# Fitting a minibinder to the antitoxin HigA

The surface of the antitoxin HigA that this binder covers has three parts: a loop near the N terminus, the helix that follows it, and a glycine-containing turn with its flanking helices. The binder, 94 residues long, lays its first and fourth helices across them.

Target sequence: MTRMYNPPHPGEVLRDGVFTDTGITVTDFADRLGVTRVTLSRVLNSKSGISADMAVRLAAALGGSAESWLTMQNAYDLWQAEKALKRQVAKIEPLKIAA

Starting binder sequence: SKEQELIDIRLLYTLAIKLAEKHVPNSKIVDKVVRKLKEARPKTLREAIEKGLRILQEAIEEAKREGKSEETVQRLKSVYELVKAEGTQFLARM

Predicted complex (target, then binder):
Amino acid sequence: MTRMYNPPHPGEVLRDGVFTDTGITVTDFADRLGVTRVTLSRVLNSKSGISADMAVRLAAALGGSAESWLTMQNAYDLWQAEKALKRQVAKIEPLKIAA
Amino acid sequence: SKEQELIDIRLLYTLAIKLAEKHVPNSKIVDKVVRKLKEARPKTLREAIEKGLRILQEAIEEAKREGKSEETVQRLKSVYELVKAEGTQFLARM
């Protein structure tokens, strides 16, 4: 299990961190990133995750590291998967491998 | 640069706010944390980390004084530790 309880989707962090009270529009930022407005909008609305491609673009535009975005995405994905698969995982038998 | 540092500050506090709201939903203590973070206006990343951690520590102590559940206190401590870890990573790049 990840160390993070109920992490935010990284799109929420991006949306509030870049656009709130900044005057930057989704269209202008998408152009800066070199992606379509639709592609960016899906991330901002938590309809798509942050891919490695997007993480690299975000790091170039905002500074910081692509790894930080991917770590945040991984935390979110793991939380969702653990919730969704709780029953299924309980039925998985550990693989026996001689020590 | 100053521009990169301001972006880092915005992202750090946005993350802190989102984590607090997600970890402890429907909390007046968290509402206060969010207000304080939005009003802090730190000028450097180091100041942002110090103020952010102080605000979160005060929230942890308030939760204890008000008799909030152990789970609530632990969730606030988790937010504190995540903000500290992310802030340290941002500083390491400077």

Nothing here was measured at the bench; the structures and binding outcomes are all computed predictions. Each variant is made from, and compared with, the reference, meaning the best design so far. All mutations are in the binder.

## The glycine turn and the N-terminal loop

Does Asp8Gln help, hurt or make no difference? It helps predicted binding greatly. Asp8, on the binder's first helix, has no stable partner, whereas glutamine hydrogen bonds to the backbone of target Leu62 and Gly63 and rests against Gly63. A longer, uncharged side chain probably suits this turn because it can reach the backbone without bringing a negative charge toward the carbonyl oxygens. This variant becomes the reference.

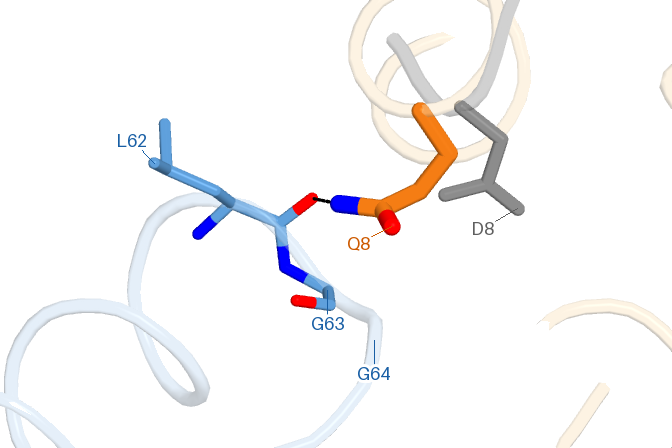
Asp8Gln beside target Leu62, Gly63 and Gly64, with the old side chain in gray, the new one in orange and target residues in blue. Only one of the repeated predictions is pictured each time, with dashes for its possible hydrogen bonds; some don't hold up in repeat predictions, and the text doesn't count them.

Could Leu82Val cost the binder some of its grip? No, the predicted grip stays as before. From the binder's fourth helix, both leucine and the shorter valine lie against target Met4, so the nonpolar contact survives the trimming. The reference keeps leucine.

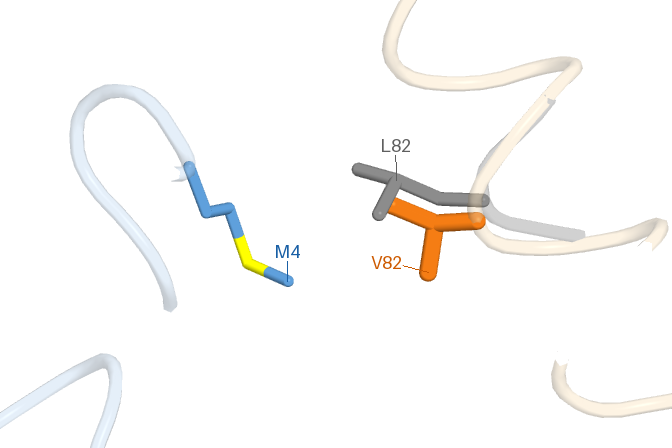
Leu82Val beside target Met4.

Is the binder improved by Leu19Lys? It appears not; predicted binding worsens. Leu19, on the binder's first helix, sits against target Pro8. Lysine gives up that contact and only grazes target Met4, which also loses touch with binder Leu82. A long, charged side chain may be unwelcome among these nonpolar groups, and leucine stays.

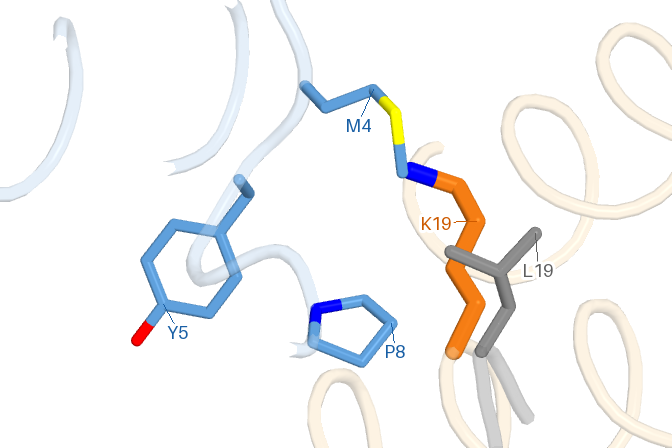
Leu19Lys with target Met4, Tyr5 and Pro8.

True or false: would His23Ala boost affinity? True, predicted affinity goes up. Histidine, at the end of the binder's first helix, leans on target Tyr5, which alanine hardly reaches. Binder Leu19 gains contact with target Met4, although binder Lys22 loses its salt bridge to target Glu12. Removing the ring may give the target's loop room to settle. This variant is the new reference.

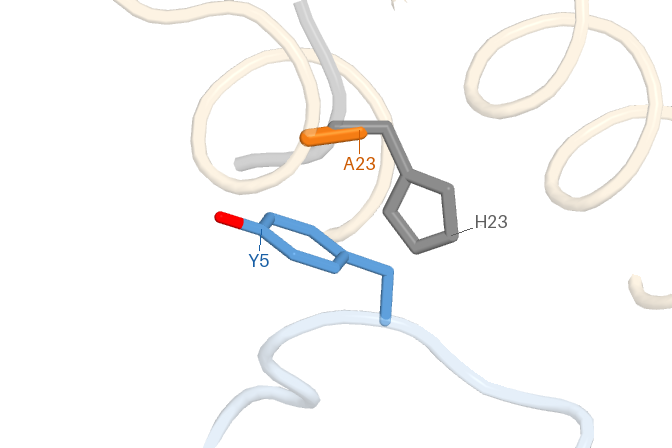
His23Ala beside target Tyr5.

Is Glu81Asp helpful, harmful or neutral? It is predicted to be neutral. Glutamate at this fourth-helix position makes no lasting contact, and aspartate merely brushes target Thr2. The charge is conserved at a site that seems peripheral, and the mutation is not kept.

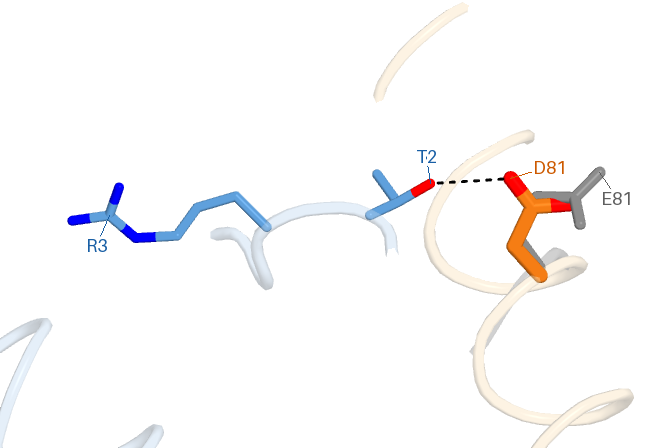
Glu81Asp near target Thr2 and Arg3.

## Across the target's helices

Might Ile7Met loosen the binder's hold? No, the modelled hold is about the same. Isoleucine on the binder's first helix touches target Leu62, and the longer methionine reaches target Val18 as well. The extra nonpolar contact brings no clear benefit, so isoleucine remains.

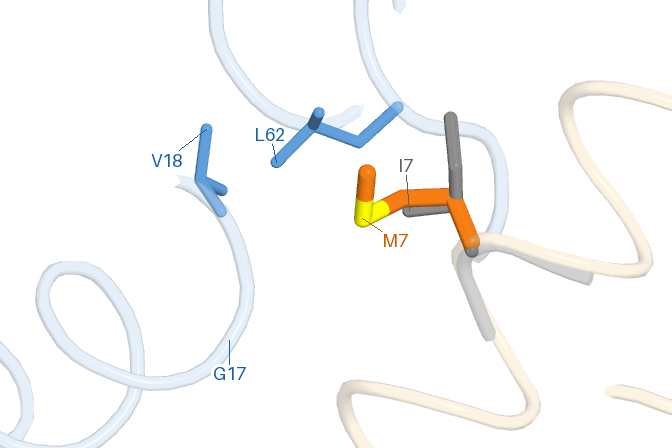
Ile7Met with target Gly17, Val18 and Leu62.

Does Arg10Tyr make a better binder? It appears not; predicted binding is far worse. From the binder's first helix, arginine hydrogen bonds to the backbone of target Gly17 and Thr20, where a helix gives way to a loop. Tyrosine loses these bonds and scarcely meets Gly17. Its rigid ring and lone hydroxyl probably cannot replace arginine's flexible reach and spread of donors. Arginine stays.

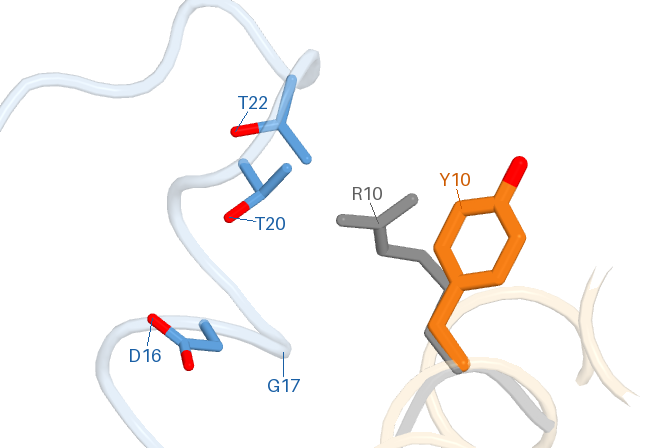
Arg10Tyr with target Asp16, Gly17, Thr20 and Thr22.

Is it true that Glu86His would raise affinity? No, computed affinity stays level. Glutamate on the fourth helix only skims target Ser68 and Thr71, while histidine settles against both and against target Met72. Other contacts shift in both directions: binder Gln89 gains a hydrogen bond to target Ser68, and binder Arg75 loses one to target Tyr5. Gains and losses may cancel, and the reference stands.

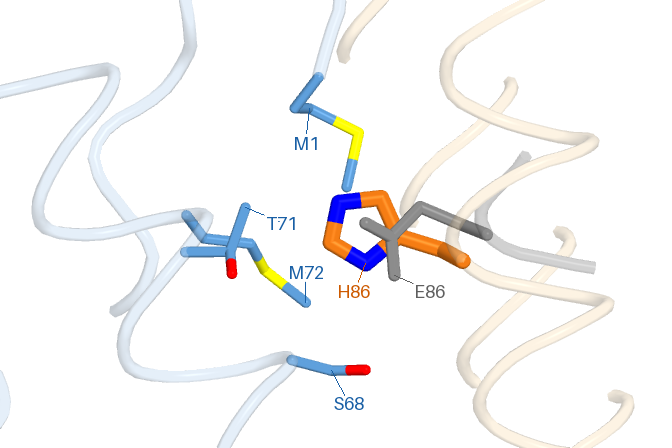
Glu86His with target Met1, Ser68, Thr71 and Met72.

How do Ile7Tyr and Arg93Tyr rate together: helpful, harmful or neutral? Neutral, by prediction. At binder position 7, tyrosine keeps the contact with target Leu62 and adds Val18 and Ile24. At position 93, near the end of the fourth helix, it covers target Gly64 as well as the Ser65 that arginine touches. The broader contact yields no evident gain, and neither mutation is kept.

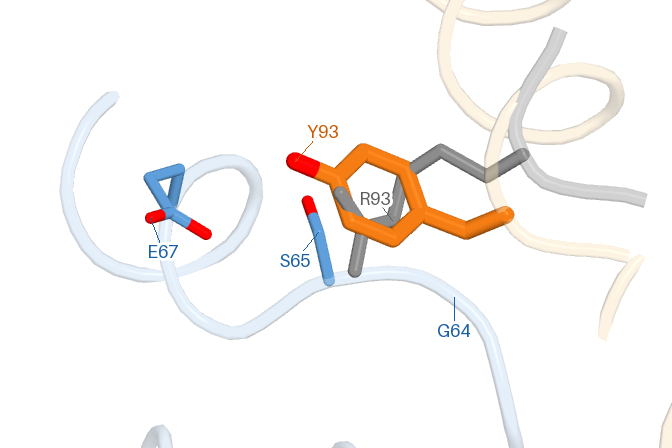
Arg93Tyr with target Gly64, Ser65 and Glu67.

## Along the binder's first helix

Could Gln8Thr with Lys18Asn cost the binder some grip? Yes, the predicted grip loosens. The short threonine loses glutamine's hydrogen bonds to the backbone of target Leu62 and Gly63 and only grazes the turn. Asparagine replaces lysine's salt bridge to target Asp16 with a hydrogen bond, and touches target Val13 in place of Glu12. Either mutation could be responsible, and both are dropped.

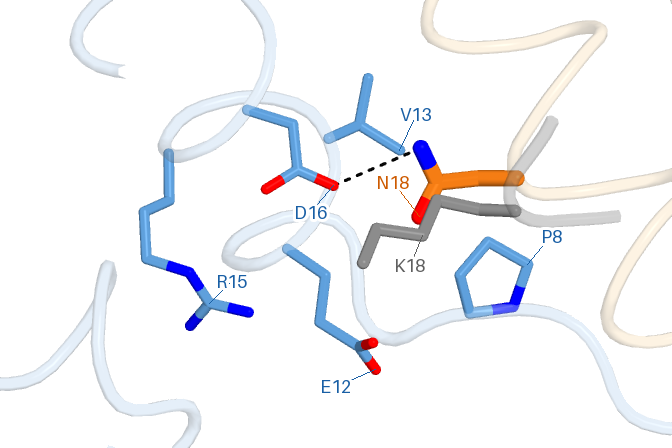
Lys18Asn with target Pro8, Glu12, Val13, Arg15 and Asp16.

Is the binder improved by pairing Lys22Arg with Leu82Lys? It appears not; the prediction hardly moves. Arginine keeps lysine's contacts with target Asn6, Pro7 and Pro8 and adds hydrogen bonds to Asn6 and Pro7. Lysine at binder position 82 still meets target Met4, presumably through its hydrocarbon stem. Meanwhile binder Gln8 loses its hold on target Gly63, which may offset the new bonds. The pair is not carried forward.

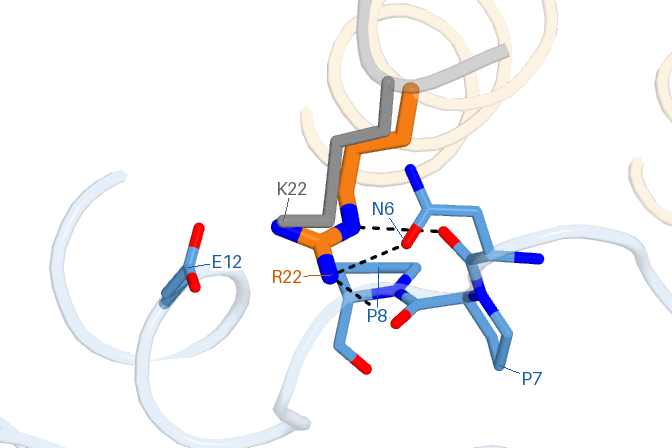
Lys22Arg with target Asn6, Pro7, Pro8 and Glu12.

True or false: would Leu19Ser increase affinity? False; predicted affinity stays level. Leucine lies against target Met4 and Pro8, and serine barely reaches either. Since this loss is tolerated, the earlier setback with lysine probably reflects its charge or length more than the absence of leucine. The reference is unchanged.

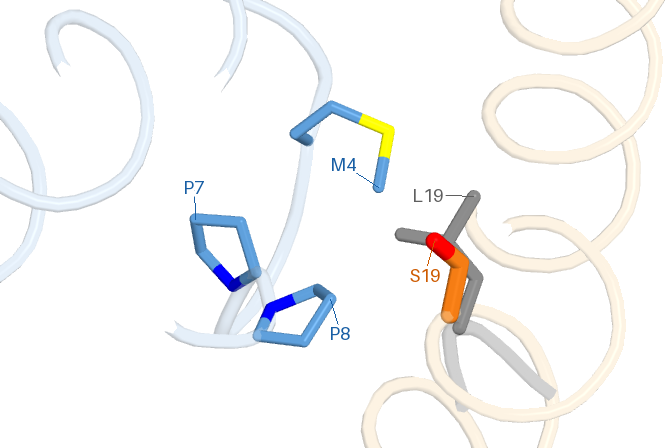
Leu19Ser with target Met4, Pro7 and Pro8.

Does Ile7Tyr alone help, hurt or do neither? Neither, in the prediction. Tyrosine retains isoleucine's contact with target Leu62 and extends to target Ile24. As with methionine, covering more of this nonpolar patch earns nothing clear, so isoleucine stays.

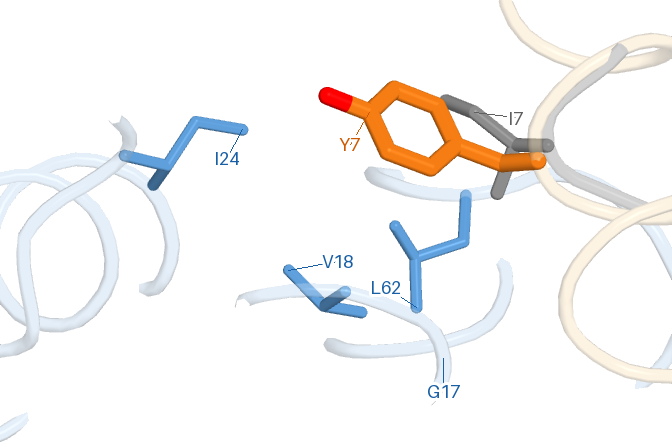
Ile7Tyr with target Gly17, Val18, Ile24 and Leu62.

## The helical faces around target Met72 and Asp16

Could Glu86Val with Phe90Met weaken the binder's grip? No, the predicted grip tightens. Both sit on the fourth helix. Valine rests against target Thr71 and Met72, where glutamate only skims Ser68 and Thr71. Methionine lightly touches target Gly64, Ser65 and Ser68, whereas phenylalanine has no steady partner.

Binder Leu19, Ser78 and Leu82 also gain contacts with target Pro7, Met4 and Ala75, respectively. Shedding a charge and a bulky ring may let the helix sit more snugly, though neither mutation can take the credit alone. Both enter the reference.

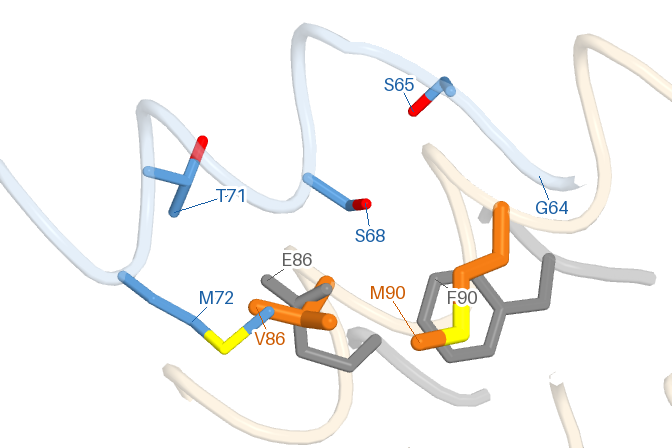
Glu86Val and Phe90Met with target Gly64, Ser65, Ser68, Thr71 and Met72.

Is the binder any better with Lys18Tyr? It appears not; modelled binding is much the same. Tyrosine preserves this first-helix position's contacts with target Pro8, Glu12 and Asp16, and exchanges the salt bridge to Asp16 for a hydrogen bond. A positive charge therefore seems dispensable here, although the reference keeps lysine.

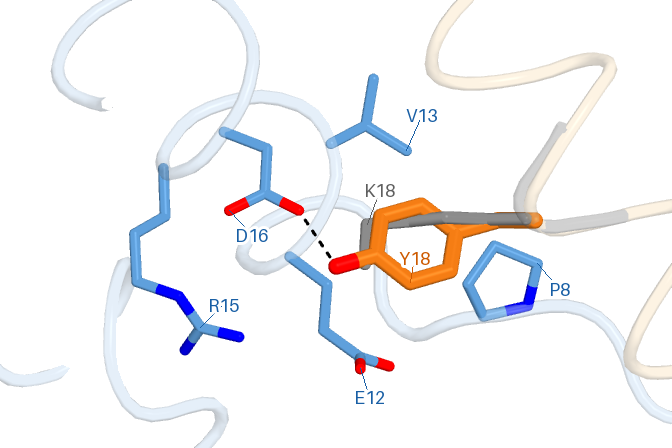
Lys18Tyr with target Pro8, Glu12, Val13, Arg15 and Asp16.

## The two ends of the interface

True or false: would Ala23Tyr boost affinity? False; predicted affinity goes down. Tyrosine presses against target Met4 and Tyr5, which alanine only brushes, and bonds to the Tyr5 backbone. However, binder Leu19 loses target Met4, and binder Lys22 and Arg75 lose hydrogen bonds to target Asn6 and Tyr5, respectively. As with histidine, a ring here seems to hinder the loop's fit. Alanine stays.

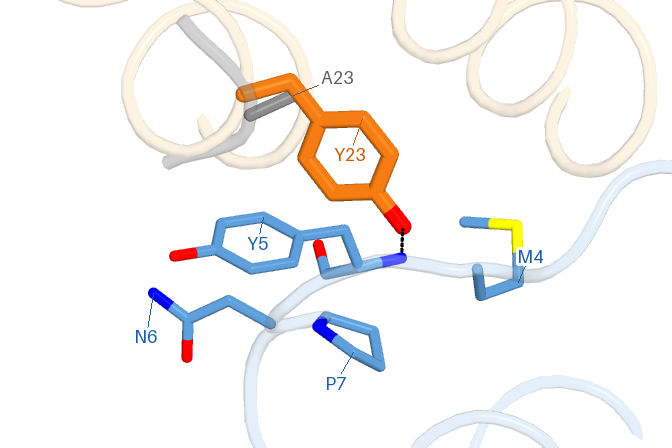
Ala23Tyr with target Met4, Tyr5, Asn6 and Pro7.

Are Gln8Leu and Ser78Asp together helpful, harmful or neutral? They are computed to be neutral. Leucine loses glutamine's hydrogen bonds to the target backbone but still lies against target Gly63 and Gly64. On the fourth helix, aspartate trades serine's contacts with target Thr2 and Met4 for a light touch on Arg3 and Met4. Unless the mutations offset each other, reach and lack of charge may matter more at binder position 8 than hydrogen bonding. Neither is kept.

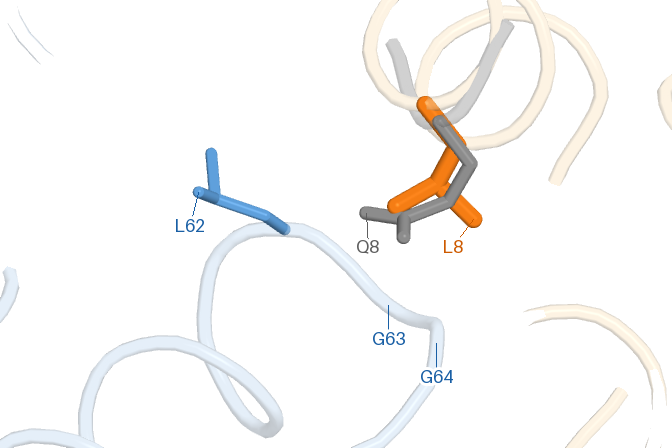
Gln8Leu with target Leu62, Gly63 and Gly64.

Could Ser78Leu cost the binder some of its hold? No, the expected hold stays as it is. Leucine meets target Thr2 and Met4 just as serine does, so the larger side chain finds no new partner. The reference retains serine.

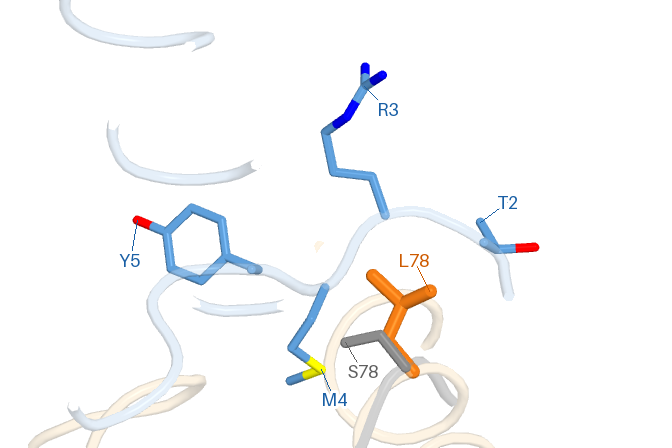
Ser78Leu with target Thr2, Arg3, Met4 and Tyr5.

## The whole interface

The best design carries Asp8Gln, His23Ala, Glu86Val and Phe90Met. It is predicted to bind far better than the starting design, and its interface is modelled with confidence.

Its sequence: SKEQELIQIRLLYTLAIKLAEKAVPNSKIVDKVVRKLKEARPKTLREAIEKGLRILQEAIEEAKREGKSEETVQRLKSVYELVKAVGTQMLARM

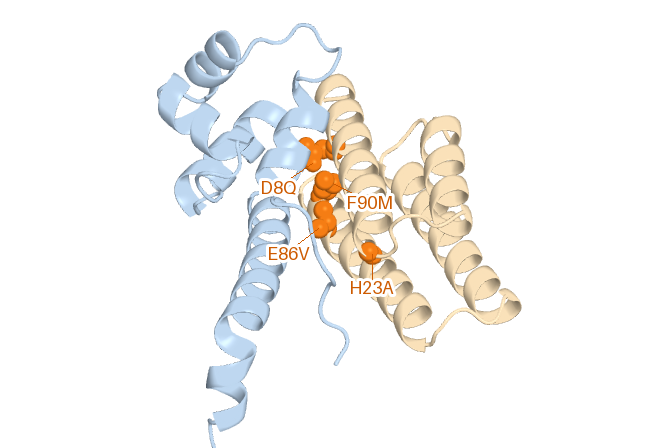
The final complex, with the target in pale blue, the binder in pale orange and the side chains that differ from the start as orange spheres.

On the binder's first helix, the predictions favor an uncharged side chain at position 8 long enough to reach the target's glycine turn, with glutamine the best supported. They also favor arginine at position 10, bonding to the backbone of target Gly17 and Thr20, and a small residue at position 23 beside target Tyr5. On the fourth helix, they favor valine at 86, against target Thr71 and Met72, together with methionine at 90.

Binder Leu11, Thr14 and Leu15 cover the area around target Val13 in the model, but no variant tests them. Other binder positions appear to offer a choice: isoleucine, methionine or tyrosine at 7, lysine or tyrosine at 18, leucine or serine at 19 and 78, and leucine or valine at 82.

The predictions argue against aspartate at binder position 8, tyrosine at 10, lysine at 19, a ring at 23, and threonine at 8 combined with asparagine at 18. Extra contact alone often leaves predicted binding unchanged, so a larger side chain is best judged by what it does to its neighbors as well as by what it touches.